The target is a peptidyl-prolyl cis-trans isomerase from Longimonas.

Target sequence: MAEAKKGDTVHIHYTGRLQDGTVFDSSREREPISFELGAQKVIPGFEKLVEGMEPGDTKTGTITPEDGYGERRDDMVMDVDRESLPDEIDPEVGQQLQMHTQQGQAVPVQIAKVEDDHITVDANHPLAGRTLEFDVEVIEVESGDGEADEGGSNIITP

Starting minibinder sequence: SFYYELPNGYITPMPKPKSLAELFKNIIEENRKDSKQMIEQAKDPELRKDLKELLEIIESGRGGVLTIYLHEKLMERFMEDVRRNQ

A model of the two together, with the target as the first chain:
């Protein structure tokens, strides 16, 4: 009854780590994140980890790239002529840049390599290709109507 | 995605990150600005609603790396919205 299932809104604290133990994000100093389970609003591995948990439960799960932010894609790595860089930029490996499309969209990239006549930029998600470890704690589960059974008539009491 | 090919685009600097956490903070801040622009331009009312929900999560400080995934999904819907209304 209280187990998190597709259609429910869940309220979660999490800590995300790389395999070497480096924390890349944590909600512990913020309010819990909330989302509708099954609505594809978070990475698939996170949804799989949370499904079936109850309020007060904690769990640690390993998320492969397939269920996380994907594998690295070579077609997201490109060379940019040094002449295209604004004069104020002295490029360094690891520096972030914003690339702006004709459609007005802005894409953050990171400099992967600097050469005499061009730089190489990488638009992959920084966690692409990485196996992730998430610690999660379910704070609250709000049941959704009409998602779990044929009747769709549930009475939810907090 | 295909918006990463920018032969006619331009480049601006971002703050230099000192850590992986700061790199994500920079991305999330740019996603916040981008979400505001998409809300102003989106024609589909359901897309606009979903973008406003994302923006609220980011601005309340409740999100984090997990909001980057949602922003990417909504960006794809936005590009389709723009294409359909040309």
């Amino acid at each position: 009854m209280a187990e998190a299932k597709k259609g429910d809104t869940v309220h979660i604290h999490y800590t995300g780590r790389l395999q070497d133990g480096t924390v890349f994000d944590s909600s512990r100093e913020r309010e819990p994140i909330s989302f509708e389970l099954g609505a594809q609003k978070v990475i698939p591995g996170f949804e799989k980890l949370v499904e079936g948990m109850e309020p007060g439960d904690t769990k640690t799960g390993t998320i492969t790239p397939e269920d996380g932010y994907g594998e690295r894609r070579d077609d997201m790595v490109m060379d940019v002529d040094r002449e295209s860089l604004p004069d104020e930029i002295d490029p360094e490996v690891g520096q972030q840049l914003q690339m702006h499309t004709q459609q007005g969209q802005a894409v953050p990239v990171q400099i992967a390599k600097v050469e005499d006549d061009h730089i190489t930029v990488d638009a992959n998600h920084p966690l692409a290709g990485r196996t992730l470890e998430f610690d999660v704690e379910v704070i609250e589960v709000e049941s959704g109507d009409g998602e779990a059974d044929e009747g769709g008539s549930n009475i939810i009491t907090p | 995605s295909f918006y990463y090919e920018l032969p006619n685009g331009y480049i601006t600097p971002m703050p230099k990150p000192k850590s992986l956490a700061e790199l994500f903070k920079n991305i999330i801040e740019e996603n916040r600005k981008d979400s505001k622009q998409m809300i102003e331009q989106a024609k589909d009312p359901e897309l606009r609603k979903d973008l406003k929900e994302l923006l609220e999560i980011i601005e309340s400080g409740r999100g984090g790396v997990l909001t980057i995934y949602l922003h990417e999904k909504l960006m794809e819907r936005f590009m389709e919205d723009v294409r359909r209304n040309q």

All structures and binding effects described here are computed, not measured.

Problem: How does the starting binder respond to L20M/G61L, in helix 1 and a loop?

Solution: The mutant is predicted to diminish binding. Met20 keeps the leucine's contact with target Phe24 but loses target Leu18. Leu61 meets target Phe35, giving up the glycine's backbone hydrogen bond to target Arg30. Either change could be responsible.

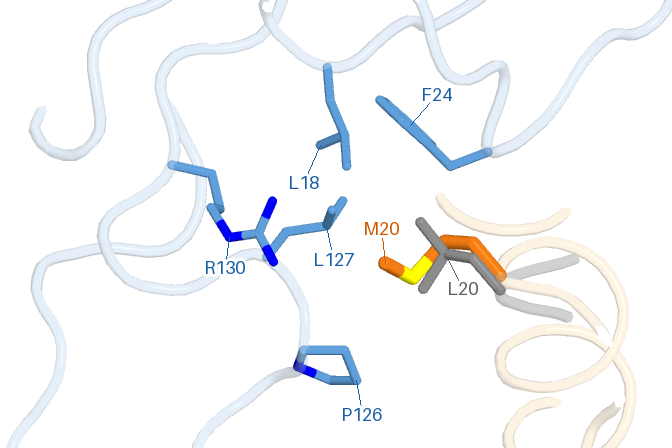
L20M near target Leu18 and Phe24, with the old side chain gray, the new one orange and target residues blue. Only one of the repeated predictions is pictured each time, with dashes for its possible hydrogen bonds; the text goes by what most predictions agree on, which may be fewer bonds.

Problem: What comes of the loop substitutions Y10F/G61S?

Solution: Predicted binding is essentially unchanged, so the parent stays. Phe10 lies against target His100 and keeps their backbone hydrogen bond, suggesting that the tyrosine hydroxyl is dispensable. Ser61 preserves the backbone bond to target Arg30.

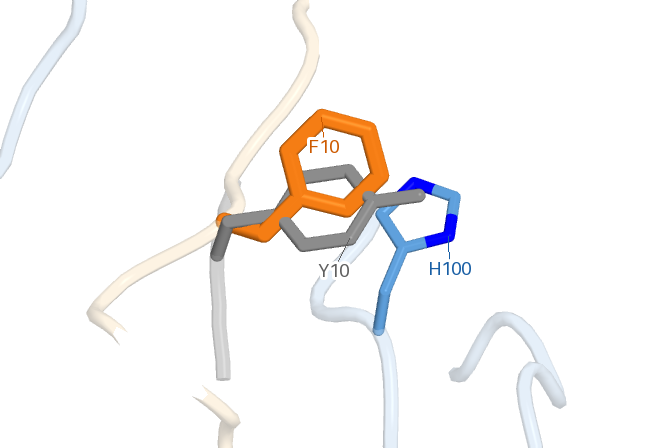
Y10F beside target His100.

Problem: What does Y3F/P13Y/E30N do in the N-terminal loop and helix 1?

Solution: It makes little predicted difference and is set aside. Previously unengaged, position 3 reaches target Met76, Val77, Met78 and Ala123, while Tyr13 adds a hydrogen bond to target Gln95. Asn30 still bonds to target Gln98 and also reaches Ala106 and Pro108. Losses elsewhere, including binder Met14 against target Pro108, may offset these additions.

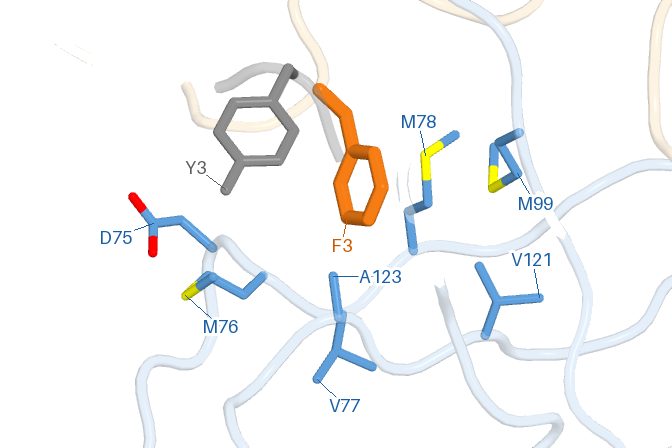
Y3F near target Met76, Met78 and Ala123, with the old binder laid onto the new pose.

Problem: How does Y10M/L23R, in the same loop and helix, compare with the parent?

Solution: The two are about level in predicted binding, and the parent remains. Met10 retains the backbone bond to target His100, which needs no aromatic ring. Arg23 keeps the leucine's contacts with target Gln96 and Pro126, adding a hydrogen bond to Gln110 without evident benefit.

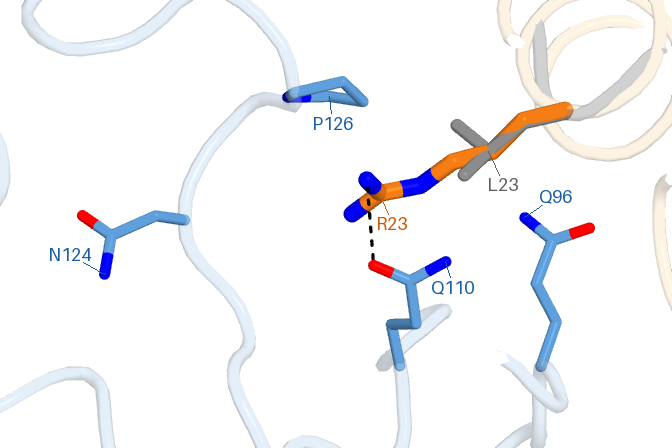
L23R among target Gln96, Gln110 and Pro126.

Problem: What follows from M14I/E30K/R62E, spread over helix 1 and two loops?

Solution: A large loss of binding is predicted. Ile14 keeps its backbone bond to target Gln96 but loses Pro108. Lys30 leaves target Gln98 for Ala106 and Pro108. Glu62 stays against target Glu31, placing an acid where arginine offered the opposite charge. Repulsion is plausible, although no substitution is tested alone.

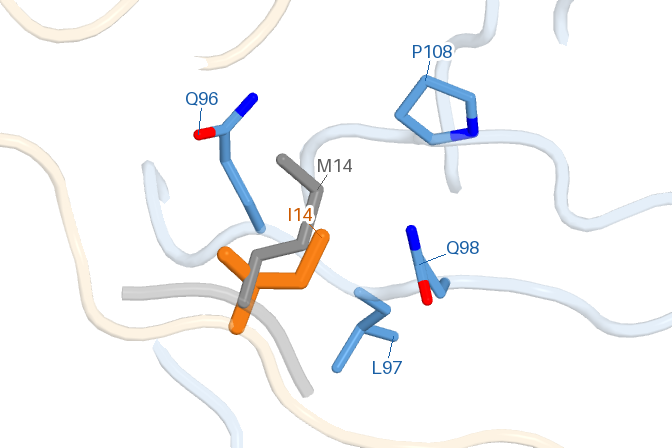
M14I with target Gln96, Leu97, Gln98 and Pro108.

Problem: How does P13L/V65F, in the N-terminal loop and helix 3, fare?

Solution: This pair is predicted to diminish binding. Leu13 adds target Leu97 to its contact with Ile89. Phe65 reaches further than valine, to target Tyr14, Leu127 and Phe134, but loses the backbone hydrogen bond to target Tyr69. The pose shifts and binder Ile11 loses hydrophobic contacts, so accommodating the ring may cost more than it returns.

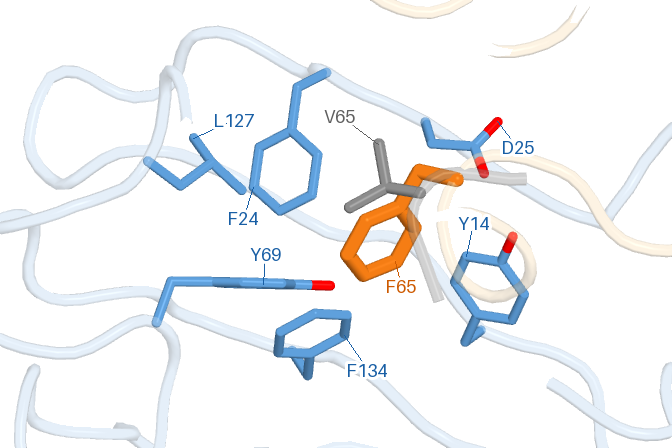
V65F among target Tyr14, Phe24, Asp25 and Tyr69.

Problem: What is the effect of E30I/H71Y/M79F, in helices 1 and 3?

Solution: The mutant is predicted to boost binding and becomes the parent. Ile30 trades the glutamate's hydrogen bond to target Gln98 for nonpolar contact with Gln98, Ala106 and Pro108. Position 79 moves from target Gln105 to Thr101 and Gln103, while position 71 has no lasting contact before or after. Isoleucine plausibly suits the alanine and proline surface, but the credit belongs to the set.

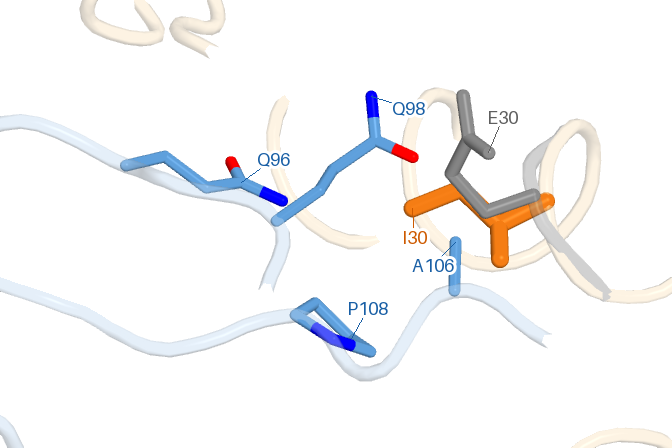
E30I near target Gln98, Ala106 and Pro108.

Problem: How does this parent take Q37T/L66F, also in helices 1 and 3?

Solution: Predicted binding holds steady, and neither substitution is kept. The shorter Thr37 loses the glutamine's hydrogen bond to target Gln105. Phe66 occupies the leucine's hydrophobic pocket, lined by target Tyr14, Ile33, Val42 and Phe46, and extends to Ile43 and Phe134. The effects may cancel, or both may be small.

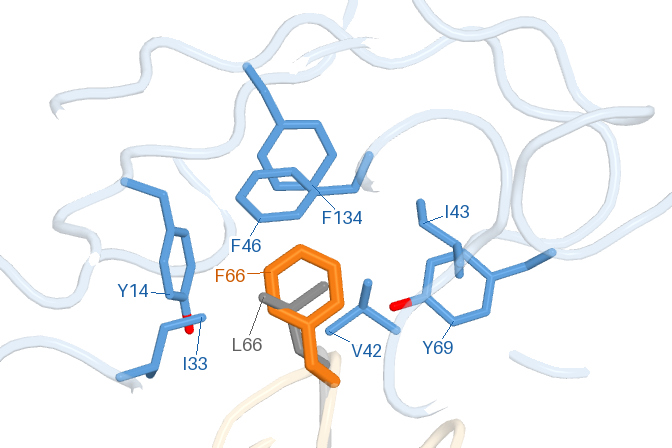
L66F among target Tyr14, Ile43, Phe46 and Phe134.

Problem: What happens with the loop substitutions E5D/G64E?

Solution: The result is a predicted loss. Asp5 only grazes target Thr101, from a previously unengaged position. Gly64 sat lightly against target Tyr14, Asp25 and Arg30. Glutamate there forms a salt bridge with Arg30 but approaches the negative Asp25, and binder Gly63 loses its backbone bond to Arg30. These costs probably outweigh the salt bridge.

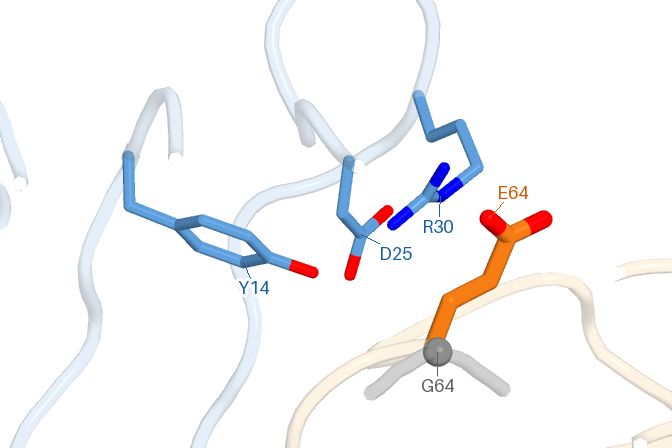
G64E beside target Tyr14, Asp25 and Arg30.

Problem: Where does L66V/F79W, within helix 3, leave the design?

Solution: Binding is predicted to diminish. The smaller Val66 no longer reaches target Ile33, and Trp79 loses the phenylalanine's hold on target Thr101 and Gln103. The salt bridge from binder Glu53 to target Lys41 also disappears. An underfilled pocket around Val66 is one possible cause.

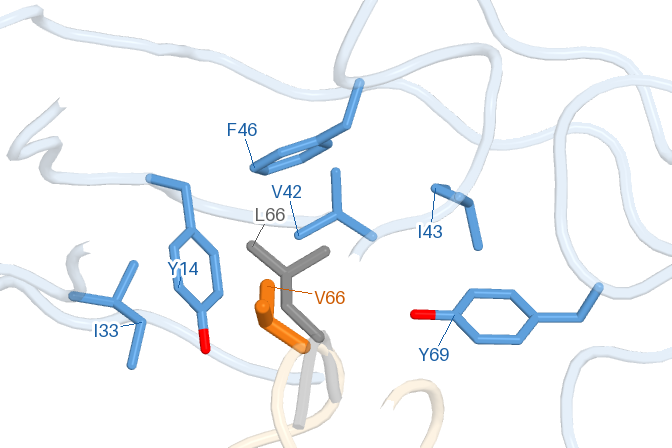
L66V with target Tyr14, Ile33, Val42 and Phe46.

Problem: What does F2L/M14S do in the N-terminal loop?

Solution: The prediction is neutral, leaving the parent in place. Leu2 gives up the phenylalanine's contacts with target Met76 and Ala123. Ser14 touches target Leu97 instead of Gln98 and keeps the backbone bond to Gln96, suggesting that a long side chain is optional here.

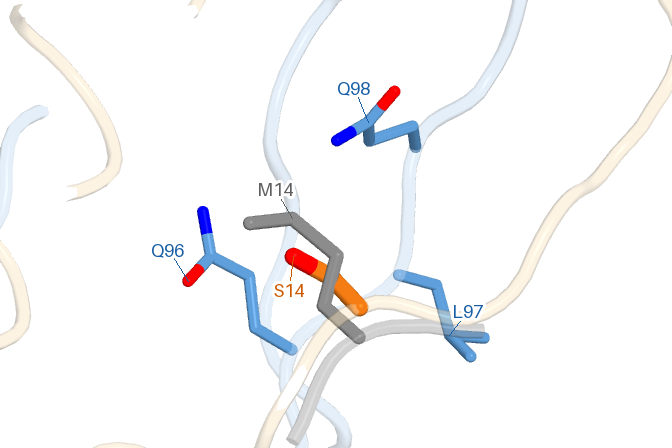
M14S alongside target Gln96, Leu97 and Gln98.

Problem: How does P13E/Q37A, in that loop and helix 1, turn out?

Solution: Neither gain nor loss is predicted, and the parent stands. Glu13 rests against target Ile89 as proline did and adds a backbone bond to Gln98. Ala37 abandons target Gly104 and Gln105, so the glutamine's contacts appear nonessential.

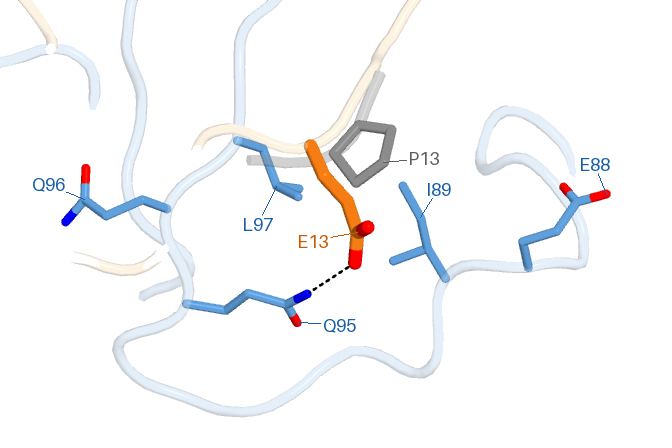
P13E near target Glu88, Ile89 and Gln95.

Problem: What results from the helical substitutions Q37S/F78N/F79I?

Solution: Predicted binding stays about the same, and the mutant is not adopted. Ser37 and Asn78 retain only faint contact with target Gln105, and Ile79 loses target Thr101 and Gln103. Shedding so much without penalty suggests that this polar target edge contributes little through these positions.

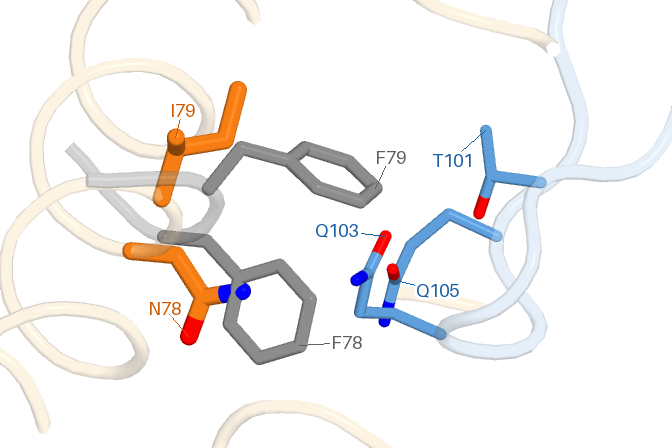
F79I and F78N facing target Thr101, Gln103 and Gln105.

Problem: How does P7I/D34N, in the N-terminal loop and helix 1, compare?

Solution: It brings a predicted gain and takes over as parent. Unlike the unengaged proline, Ile7 touches target Thr101 and Gln102 and pairs its backbone with His100, replacing the bond from binder Tyr10. Removing proline frees a backbone NH and relaxes the chain, which may permit this pairing. Asn34 keeps the aspartate's contacts with target Gln105 and Ala106, though removing the charge could also contribute.

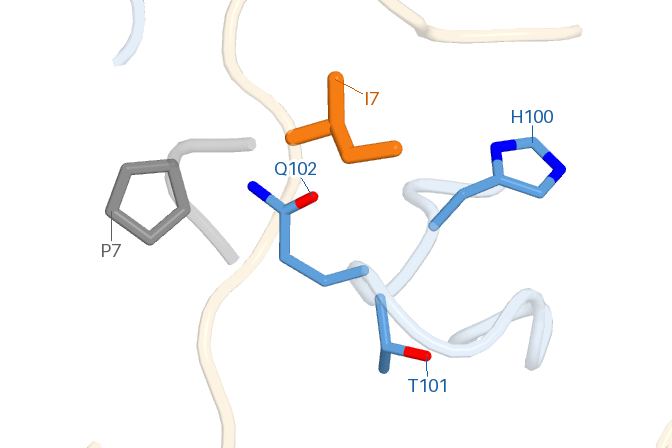
P7I beside target His100, Thr101 and Gln102.

Problem: What is expected of Y10N/V65Y/F78T, in the N-terminal loop and helix 3?

Solution: This mutant is predicted to diminish binding sharply. Asn10 exchanges ring packing against target His100 for a backbone hydrogen bond, and Thr78 leaves target Gln103 and Gln105. Tyr65 loses both the valine's packing and its backbone bond with target Tyr69. Positions 10 and 78 tolerated other substitutions, whereas Phe65 lost the same bond, so suspicion falls on the ring at 65.

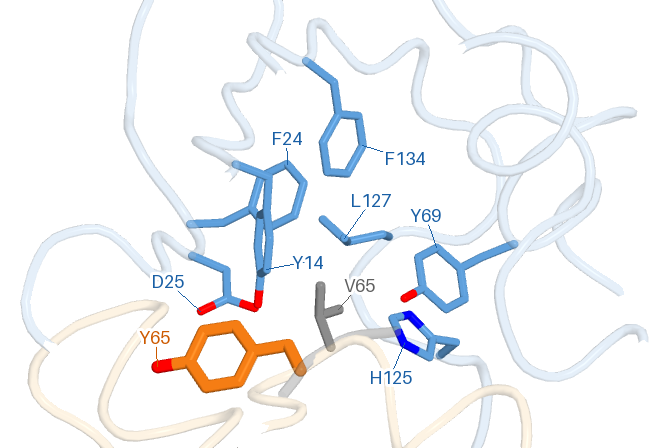
V65Y among target Phe24, Asp25 and Tyr69.

Problem: What does E53K/L70M change in helices 2 and 3?

Solution: Predicted binding hardly moves, and the parent is retained. Glu53 only brushes target Lys41 in this parent, which may explain why charge reversal and loss of that contact are tolerated. Met70 replaces the leucine's packing against target Lys41 with glancing contacts there and at Ile33, Phe35 and Val42.

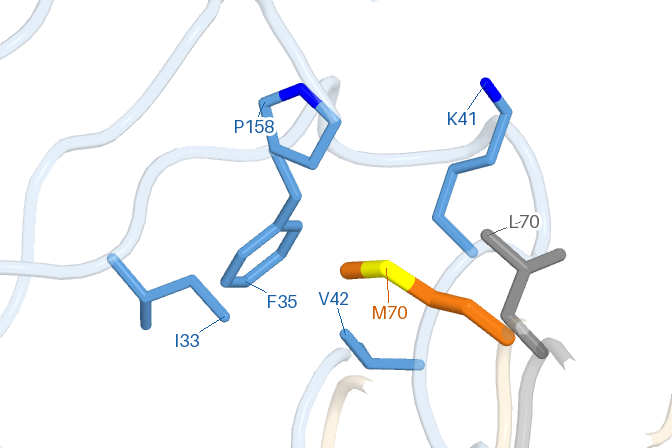
L70M near target Ile33, Phe35, Lys41 and Val42.

Problem: How does Y4F/L6F/F79M, in the N-terminal loop and helix 3, fare?

Solution: It is on a par with the parent in predicted binding and is not kept. Position 4 moves from target Thr101 and Val107 to the patch around Met76 and Met78. Phe6 trades the leucine's broad packing for a backbone bond to target Gln102, while binder Ile7 loses its bond to target His100. Met79 merely skims target Thr101 and Gln103. The loop seems to have comparable alternative arrangements.

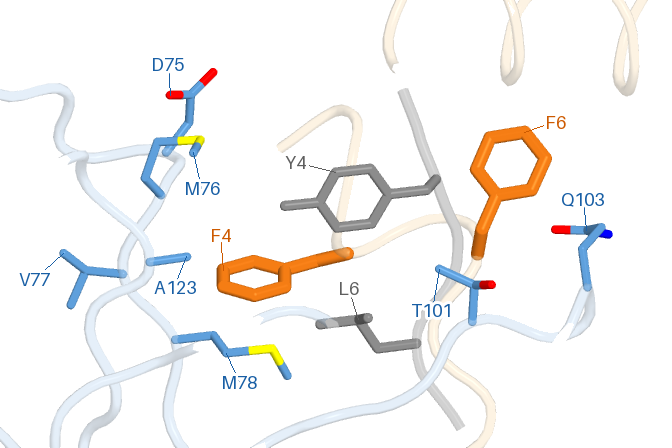
Y4F and L6F near target Met76, Met78 and Thr101, with the old binder laid onto the new pose.

The best design overall carries P7I/E30I/D34N/H71Y/M79F, with a confidently modelled interface and a large predicted gain over the start.

Final sequence: SFYYELINGYITPMPKPKSLAELFKNIIEINRKNSKQMIEQAKDPELRKDLKELLEIIESGRGGVLTIYLYEKLMERFFEDVRRNQ

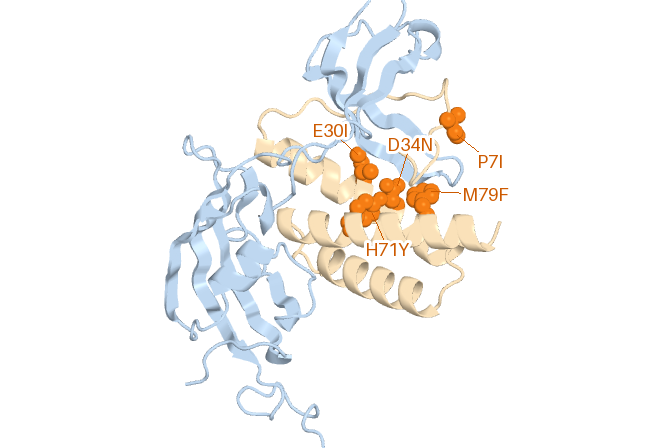
The final complex, with the target pale blue, the binder pale orange and side chains that differ from the start as orange spheres.

The predictions favor a binder whose N-terminal loop pairs backbone to backbone with target Gln98 and His100, here through Thr12 and Ile7. Side chains at binder positions 10, 13 and 14 allow some variety. Along helix 1, binder Leu20, Phe24, Ile27 and Ile30 supply a nonpolar face for target Phe24, Pro126 and Pro108, and neutral Asn34 bonds to the target's Ala106 backbone. The adopted substitutions are supported only as groups.

In helix 3, the predictions favor compact valine at 65, with backbone bonds to target Asp25 and Tyr69, and leucine or phenylalanine at 66 to fill the hydrophobic pocket. Binder Tyr69 covers target Val42 and Ile43, while binder positions 37, 78 and 79 appear less demanding. The combined substitutions argue against rings at 65, a smaller residue at 66, acids at 62 or 64 beside target Glu31 and Asp25, and the pair L20M/G61L. Extra contacts alone do not ensure a predicted gain.